Side-chain swaps in an antibody Fv against a putative flap endonuclease-1-like nuclease

The target is a putative flap endonuclease-1-like 5' DNA nuclease from Xanthomonadaceae.

Target sequence: MPFATHERERLLAAHGVGPTVIARLEQIGYHTFADLAQATPADINAQIAAMLGTTCWRNSPQARTAIANAIAVAQAQSPNTSSKKSSIIR

Starting Fv, numbered sequentially along each chain: VH: QVQLVQSGAEVKKPGASVKVSCKASGYNFTSNFLNWMRQAPGQGLEWMGWILVARGVTKYADKFQGRVTFTLDTSISTAYMELSRLRSDDTAVYYCARRKAPSNALDYWGQGTLVTVSS VL: DVVMTQSPLSLPVTLGQPASISCRSSQSLVNEEGKNLLHWYLQKPGQSPQLLIYKASNRASGVPDRFSGSGSGTDFTLKISRVEAEDVGVYYCMQNLELLATFGQGTKLEIK

Predicted complex (target, then binder):
Amino acid sequence: MPFATHERERLLAAHGVGPTVIARLEQIGYHTFADLAQATPADINAQIAAMLGTTCWRNSPQARTAIANAIAVAQAQSPNTSSKKSSIIR
Amino acid sequence: QVQLVQSGAEVKKPGASVKVSCKASGYNFTSNFLNWMRQAPGQGLEWMGWILVARGVTKYADKFQGRVTFTLDTSISTAYMELSRLRSDDTAVYYCARRKAPSNALDYWGQGTLVTVSS
Amino acid sequence: DVVMTQSPLSLPVTLGQPASISCRSSQSLVNEEGKNLLHWYLQKPGQSPQLLIYKASNRASGVPDRFSGSGSGTDFTLKISRVEAEDVGVYYCMQNLELLATFGQGTKLEIK
């Protein structure tokens, strides 16, 4: 299930976040900013690396930056959700 | 010891559904993918799909789209495969198997579950 | 869809002799890391499949060193340097490069 058009446009505007990064997020089940804003970058990178059968994604500075920027975009669009969602992670 | 223990053999009539369980032990269930395969008598292995256990995300082979559903009960470390609208050519042994880094191959397989579809 | 083609489909071998099985894919199996996501399995009679070789050339734990894998891209080979009686069964290659996986048709190894 893809991100909504307005969410996808915001993601594409972030440095390092292109169609491939967005596709990887969707392939592991992220399709809303509310969900992505709660994600741990290490978990996303590990899940994508395991899905692709590679260690390069997990260890890539470019991939880490892209995932961090994507999460930051989602958090900026939902700043109170990120703060309140900290208790949900517990 | 990593183990995948599957539910017992089933006999079904055409048009029914079957739900096969796969109980995992000896590893962190939520850190892995589970794959489902089947093998008709005397035939080769056929990949049905995978589930990413941590997210509940599924991918199905096109052939099974619309008839197969993978589900989880993480509280008992168990995965399920349900196949609906059964036909006689769905008669097969069904397997679950773990996919884990670093091999990213199917390193542990369940014992298989025979599903027989006959009128 | 990636098509996996094995040859031969039937392989009678004399004990102690080498055996070689080919697996070819319709598309390159090289991932972003430069690794080939091609795996080999053995299904012994009456058993579940077991992993032999992962990522084209790596032996799985407990697999004897008489088994070796080679190849890259679209053309892969499994070799058994000296066939033993317990090697009887059906050998499958499998790819899982993209989100999908496919098996080859299988190669039945028999002692003649």

All structures and outcomes here are model predictions, and none has been tested by experiment.

1. The first swap is light-chain E33D, and the predicted hold on the target is tighter. In CDR-L1, the glutamate hydrogen-bonds to target T54 and T55 and rests against C56. Aspartate trades the T55 side-chain bond for one to the C56 backbone, keeping those to T54 and the T55 backbone. A helix begins here, and the shorter acid may fit its exposed backbone amides better. This variant becomes the parent sequence, the base for further swaps.

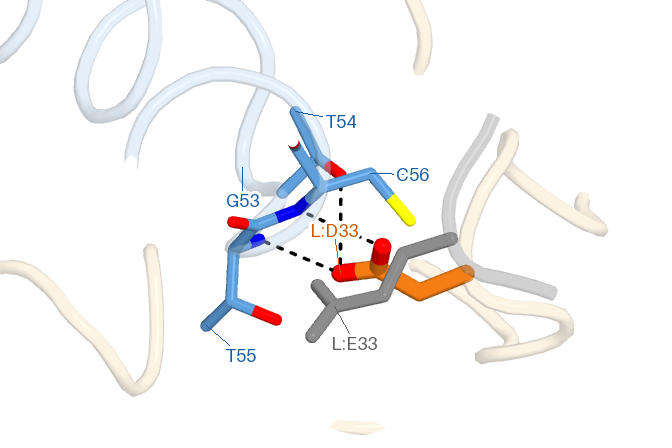
Light-chain E33D beside target G53, T54, T55 and C56, with the old side chain gray, the new one orange and the target blue. Throughout, dashed lines are the polar contacts of just the one model drawn; a bond that most other predictions lack is treated as absent in the text.

2. After heavy-chain V57A/R99Q with light-chain K35T, the Fv is predicted to bind as before. Heavy-chain A57, in CDR-H2, still meets target I28. In CDR-H3, arginine grazes target A50 and M51, and glutamine only A50. Light-chain T35 newly brushes target G53. Elsewhere, a hydrogen bond to the target backbone forms at L52 while those at I28 and C56 go. The parent sequence stays.

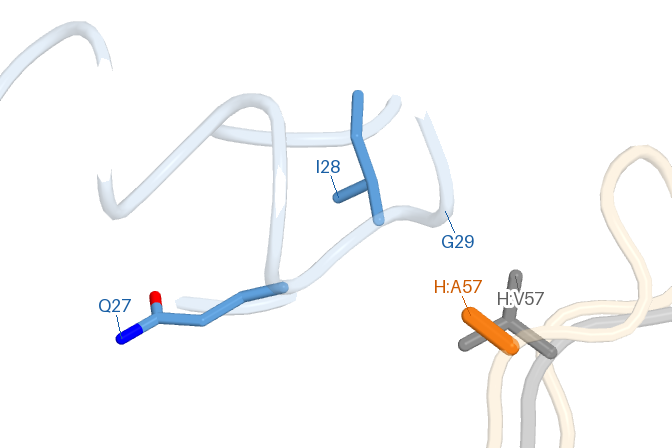
Heavy-chain V57A beside target Q27, I28 and G29.

3. Heavy-chain N32D is expected to leave binding as is. The swap adds a negative charge to CDR-H1, but neither amide nor acid has a steady partner on the target. It is not adopted.

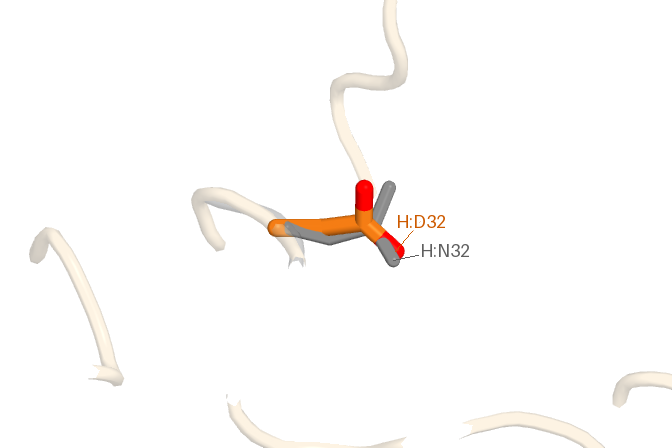
Heavy-chain N32D, with no target residue near enough to draw.

4. For heavy-chain V57I/A101L with light-chain L99I, the predicted binding outlook is strongly negative. Heavy-chain I57 reaches target G29 as well as I28, and L101 gains contact with target A50. In CDR-L3, however, leucine lies against target Q27 and M51, whereas isoleucine only skims M51. Branching nearer the backbone may spoil that fit, though no swap is isolated. All are dropped.

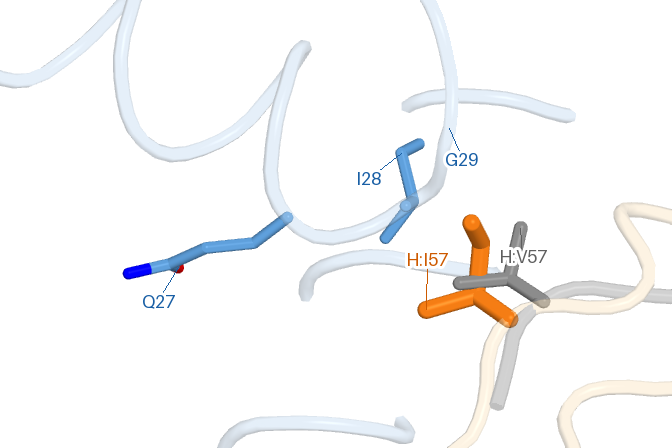
Heavy-chain V57I beside target Q27, I28 and G29.

5. With heavy-chain F29S/V57A/R99Q, computed affinity improves over the parent sequence. Heavy-chain A57 stays against target I28, and Q99 replaces a glancing contact with a hydrogen bond to the target A50 backbone. Heavy-chain position 29 has no steady contact either way, but neighbouring T30 now hydrogen-bonds to target D43 and Q47. Since V57A/R99Q also appears in the neutral step 2, F29S may help by shifting CDR-H1, although that step's light-chain swap clouds the comparison. All three swaps are carried forward.

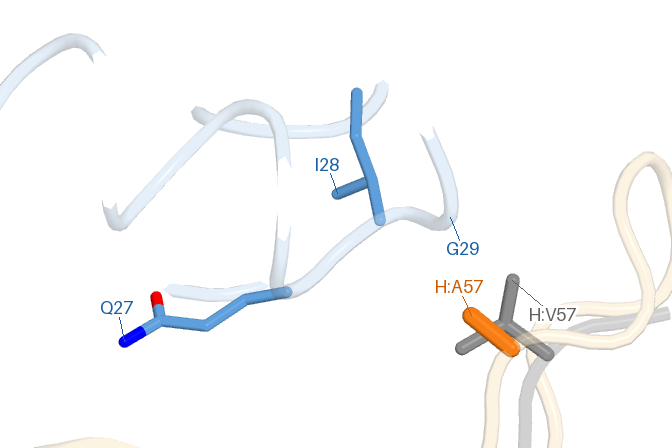
Heavy-chain V57A with target Q27, I28 and G29.

6. The swap is light-chain D33N, and the modelled hold is much looser. Asparagine keeps the hydrogen bond to target T54 but loses those to T55 and the C56 backbone. The two side chains are nearly the same size, which suggests that this helix end favors a charged group whose oxygens both accept hydrogen bonds. Aspartate stays.

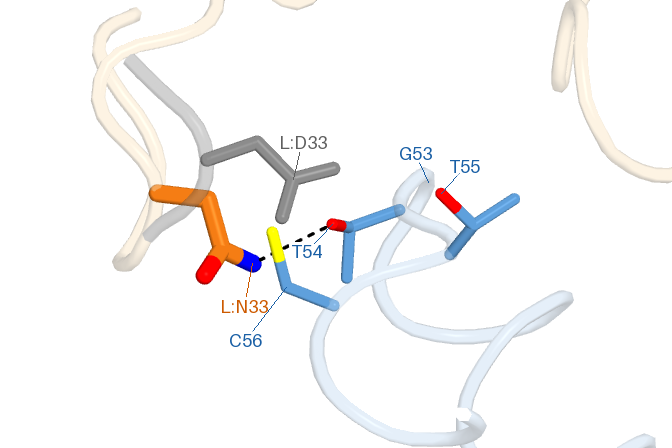
Light-chain D33N beside target G53, T54, T55 and C56.

7. After light-chain A101S, the Fv is expected to bind as before. This CDR-L3 position makes no lasting target contact with or without the hydroxyl, and the parent sequence keeps alanine.

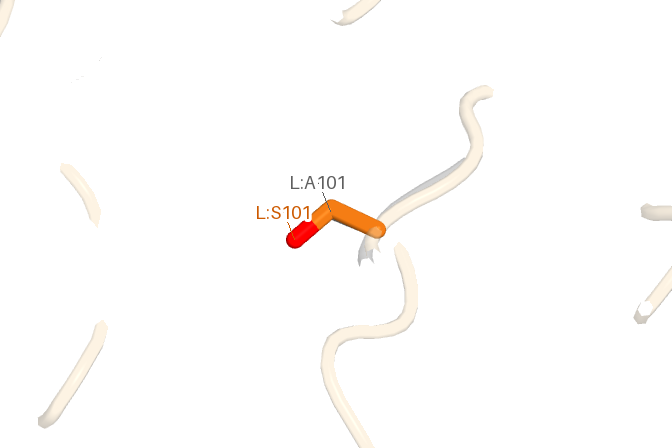
Light-chain A101S, with no target residue near enough to draw.

8. Heavy-chain S103T is expected to leave binding unchanged. Threonine adds a methyl group in CDR-H3, but neither residue engages the target steadily. Serine stays.

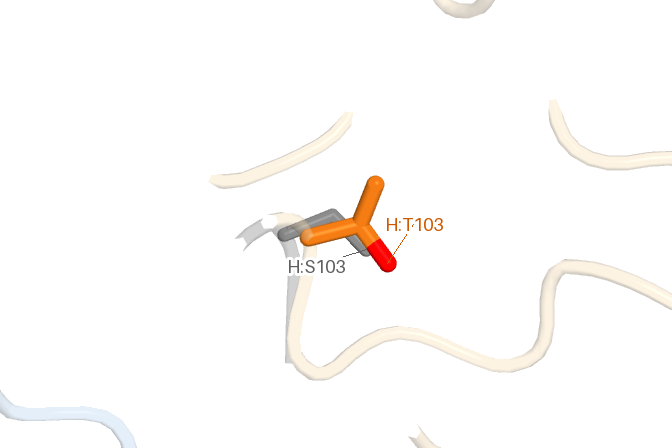
Heavy-chain S103T, with no target residue near enough to draw.

9. For light-chain E32D, the predicted outlook is neutral. Glutamate brushes target T54, C56 and W57, and the shorter aspartate lets go of them. Light-chain D33 also loses its bond to the target C56 backbone, so that bond alone seems dispensable. The swap is not kept.

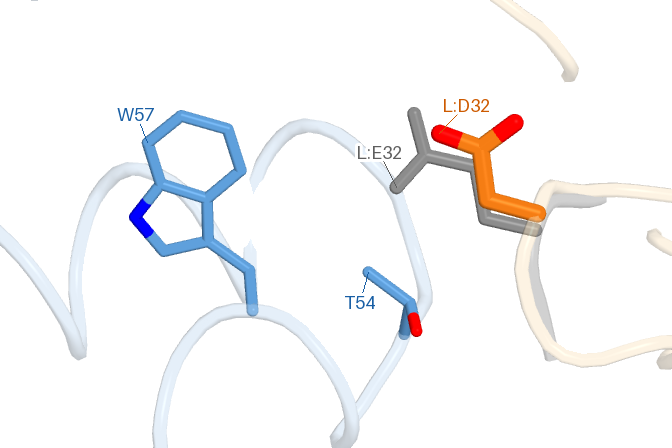
Light-chain E32D beside target T54 and W57.

10. With heavy-chain R55Y and light-chain D33M/K55L, computed affinity declines from the parent sequence. Heavy-chain R55, in CDR-H2, forms a salt bridge with target D35 and hydrogen-bonds to Y30 and the I28 and G29 backbones. The variant docks differently, with the tyrosine against target Q27 and M51, and light-chain M33 at target T40 and P41, away from T54. Light-chain L55 loses lysine's faint touch on target G53. Removing charged anchors from both chains may explain the move, but their shares cannot be separated. The parent sequence stands.

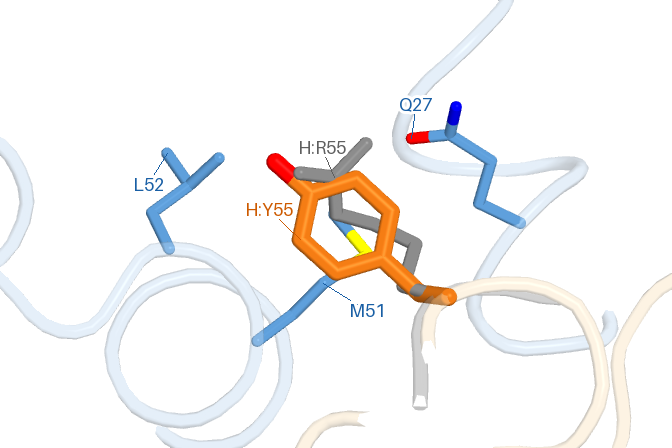
Heavy-chain R55Y near target Q27, M51 and L52, with the old binder laid onto the new pose.

11. The swaps are heavy-chain W50P/N104L with light-chain L37G, and the predicted hold is far looser. In the parent sequence, heavy-chain W50 lies against target M51, heavy-chain N104 bonds to the target A50 backbone, and both N104 and light-chain L37 touch target G53. The variant cannot be placed reliably, so its contacts are unknown. Proline and glycine remove packing surface and may disturb the Fv itself. None of the swaps is kept.

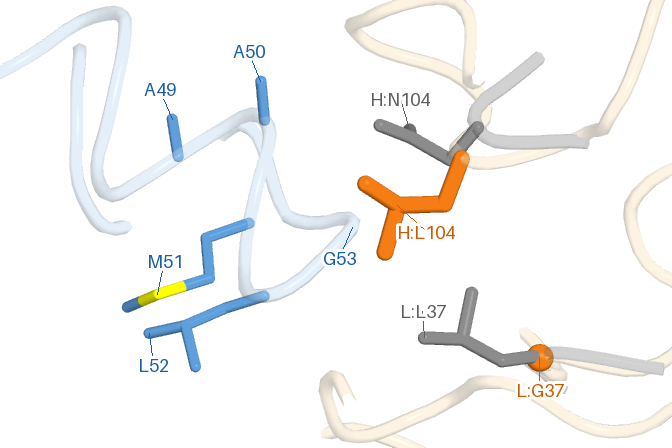
Heavy-chain N104L and light-chain L37G near target A49 to G53, with the variant laid onto the earlier pose.

12. After light-chain E98D, the Fv is predicted to bind more loosely. The CDR-L3 glutamate forms a salt bridge with target R24, while aspartate merely grazes target L52. Light-chain E32 takes over the bridge, apparently without making up the loss. With charge unchanged, reach is the likely issue, and glutamate stays.

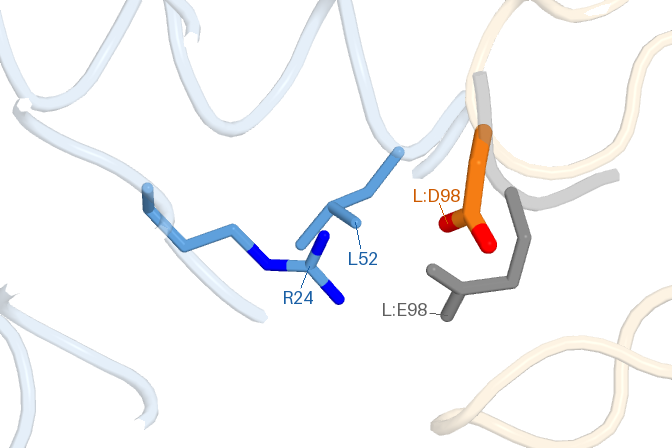
Light-chain E98D beside target R24 and L52.

13. Heavy-chain F33Y with light-chain N31H/E98I is expected to weaken binding greatly. Tyrosine keeps the ring against target A50 and M51 and adds a bond to the Q47 backbone. Histidine moves asparagine's backbone bond from target G53 to L52, and isoleucine gives up the salt bridge to target R24. Bonds to the target A50 and C56 backbones also go. The lost bridge plausibly contributes, as in step 12, but the other swaps may too. All are dropped.

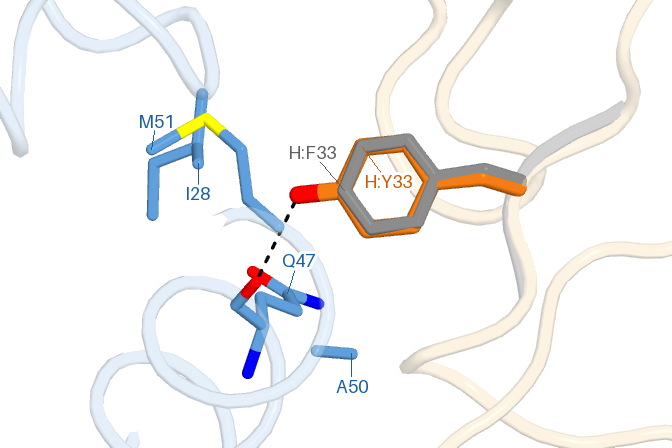
Heavy-chain F33Y beside target I28, Q47, A50 and M51.

14. For light-chain N31L/E32T/D33L, the modelled outlook is strongly negative. The parent loop hydrogen-bonds along target G53 to C56, whereas none of the new residues holds a steady contact. Leucine side chains cannot form hydrogen bonds, so they probably suit this polar stretch poorly. The parent sequence stays.

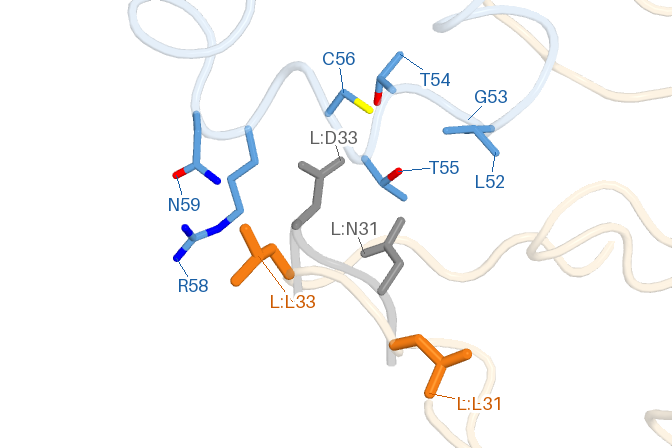
Light-chain N31L/D33L near target L52 to C56, R58 and N59.

15. With heavy-chain W50T/Q99H and light-chain N31Y, computed affinity falls far below that of the parent sequence. Threonine loses tryptophan's contact with target M51, while histidine preserves the bond to the target A50 backbone. Tyrosine leans on target L52 and T54 instead of bonding to G53. Heavy-chain R55 and light-chain D33 also shed hydrogen bonds, so the damage may be spread across the interface. Nothing is carried forward.

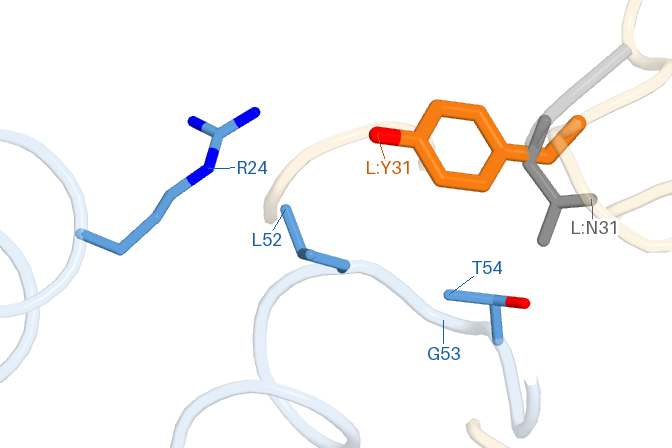
Light-chain N31Y beside target R24, L52, G53 and T54.

16. The swap is heavy-chain N32D again, and the predicted hold is now tighter. Neither residue contacts the target steadily. Elsewhere, light-chain E32 settles against target C56, and heavy-chain T30 loses its bond to target D43. These contacts do not clearly explain the gain. The contrast with step 3 may reflect the swaps adopted in step 5. N32D joins the parent sequence.

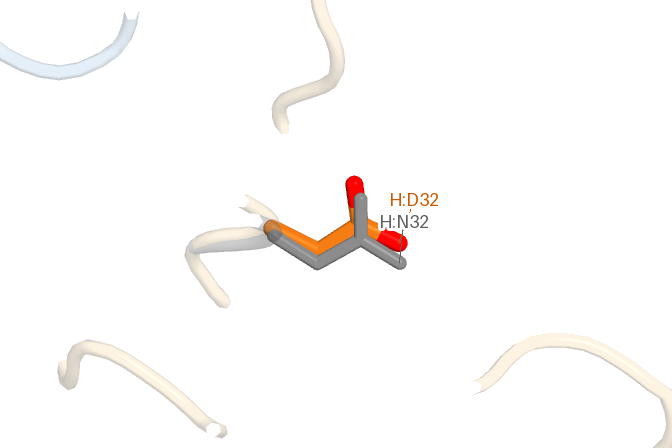
Heavy-chain N32D, with no target residue near enough to draw.

17. After heavy-chain L52N, the Fv is expected to bind more loosely. The CDR-H2 leucine nestles against target I28 and Q47, whereas asparagine hydrogen-bonds to Q47 and the I28 backbone. Heavy-chain R55 meanwhile loses its bonds to target I28 and Y30. The new polar contacts probably fail to repay the lost packing and the disturbance to the arginine. Leucine stays.

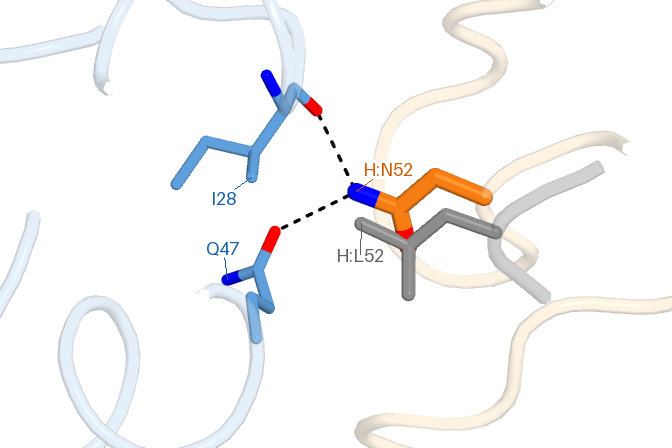
Heavy-chain L52N beside target I28 and Q47.

The best design comes from step 16 and carries heavy-chain F29S/N32D/V57A/R99Q and light-chain E33D. It is predicted to bind far better than the starting Fv, through a confidently modelled interface.

Final sequence: VH: QVQLVQSGAEVKKPGASVKVSCKASGYNSTSDFLNWMRQAPGQGLEWMGWILVARGATKYADKFQGRVTFTLDTSISTAYMELSRLRSDDTAVYYCARQKAPSNALDYWGQGTLVTVSS VL: DVVMTQSPLSLPVTLGQPASISCRSSQSLVNEDGKNLLHWYLQKPGQSPQLLIYKASNRASGVPDRFSGSGSGTDFTLKISRVEAEDVGVYYCMQNLELLATFGQGTKLEIK

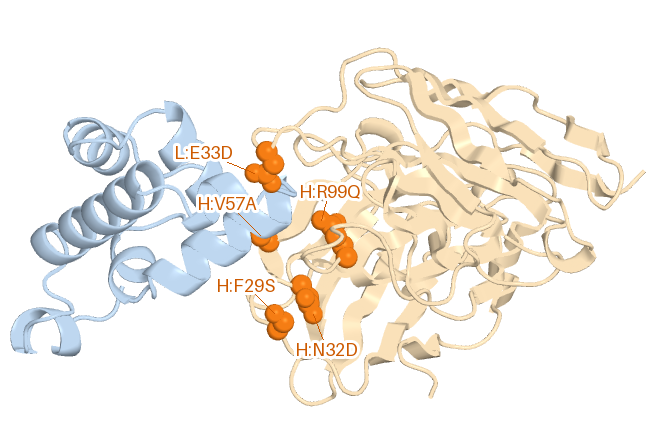
The final complex, with the target pale blue, the binder pale orange and side chains that differ from the start as orange spheres.

Against this target, the predictions favor a nonpolar centre flanked by well-placed charges. Target I28, A50 and M51 are covered by aromatic heavy-chain F33 and W50, with leucines at heavy-chain 52 and light-chain 99. Alanine suffices at heavy-chain 57. Around them, the models favor a short acid at light-chain 33 for target T54 to C56, a long acid at light-chain 98 for target R24, and, on less direct evidence, arginine at heavy-chain 55 for target D35. Asparagines at light-chain 31 and heavy-chain 104 bond to the target backbone, while heavy-chain T30 and S31 meet target Q47, perhaps helped by the swaps on either side of them.

The predictions argue against neutralizing light-chain D33, shortening light-chain E98, making heavy-chain L52 polar or turning the polar tip of CDR-L1 hydrophobic. Replacing heavy-chain W50 or R55, or light-chain N31 or L99, also looks risky, though each is changed only alongside other swaps.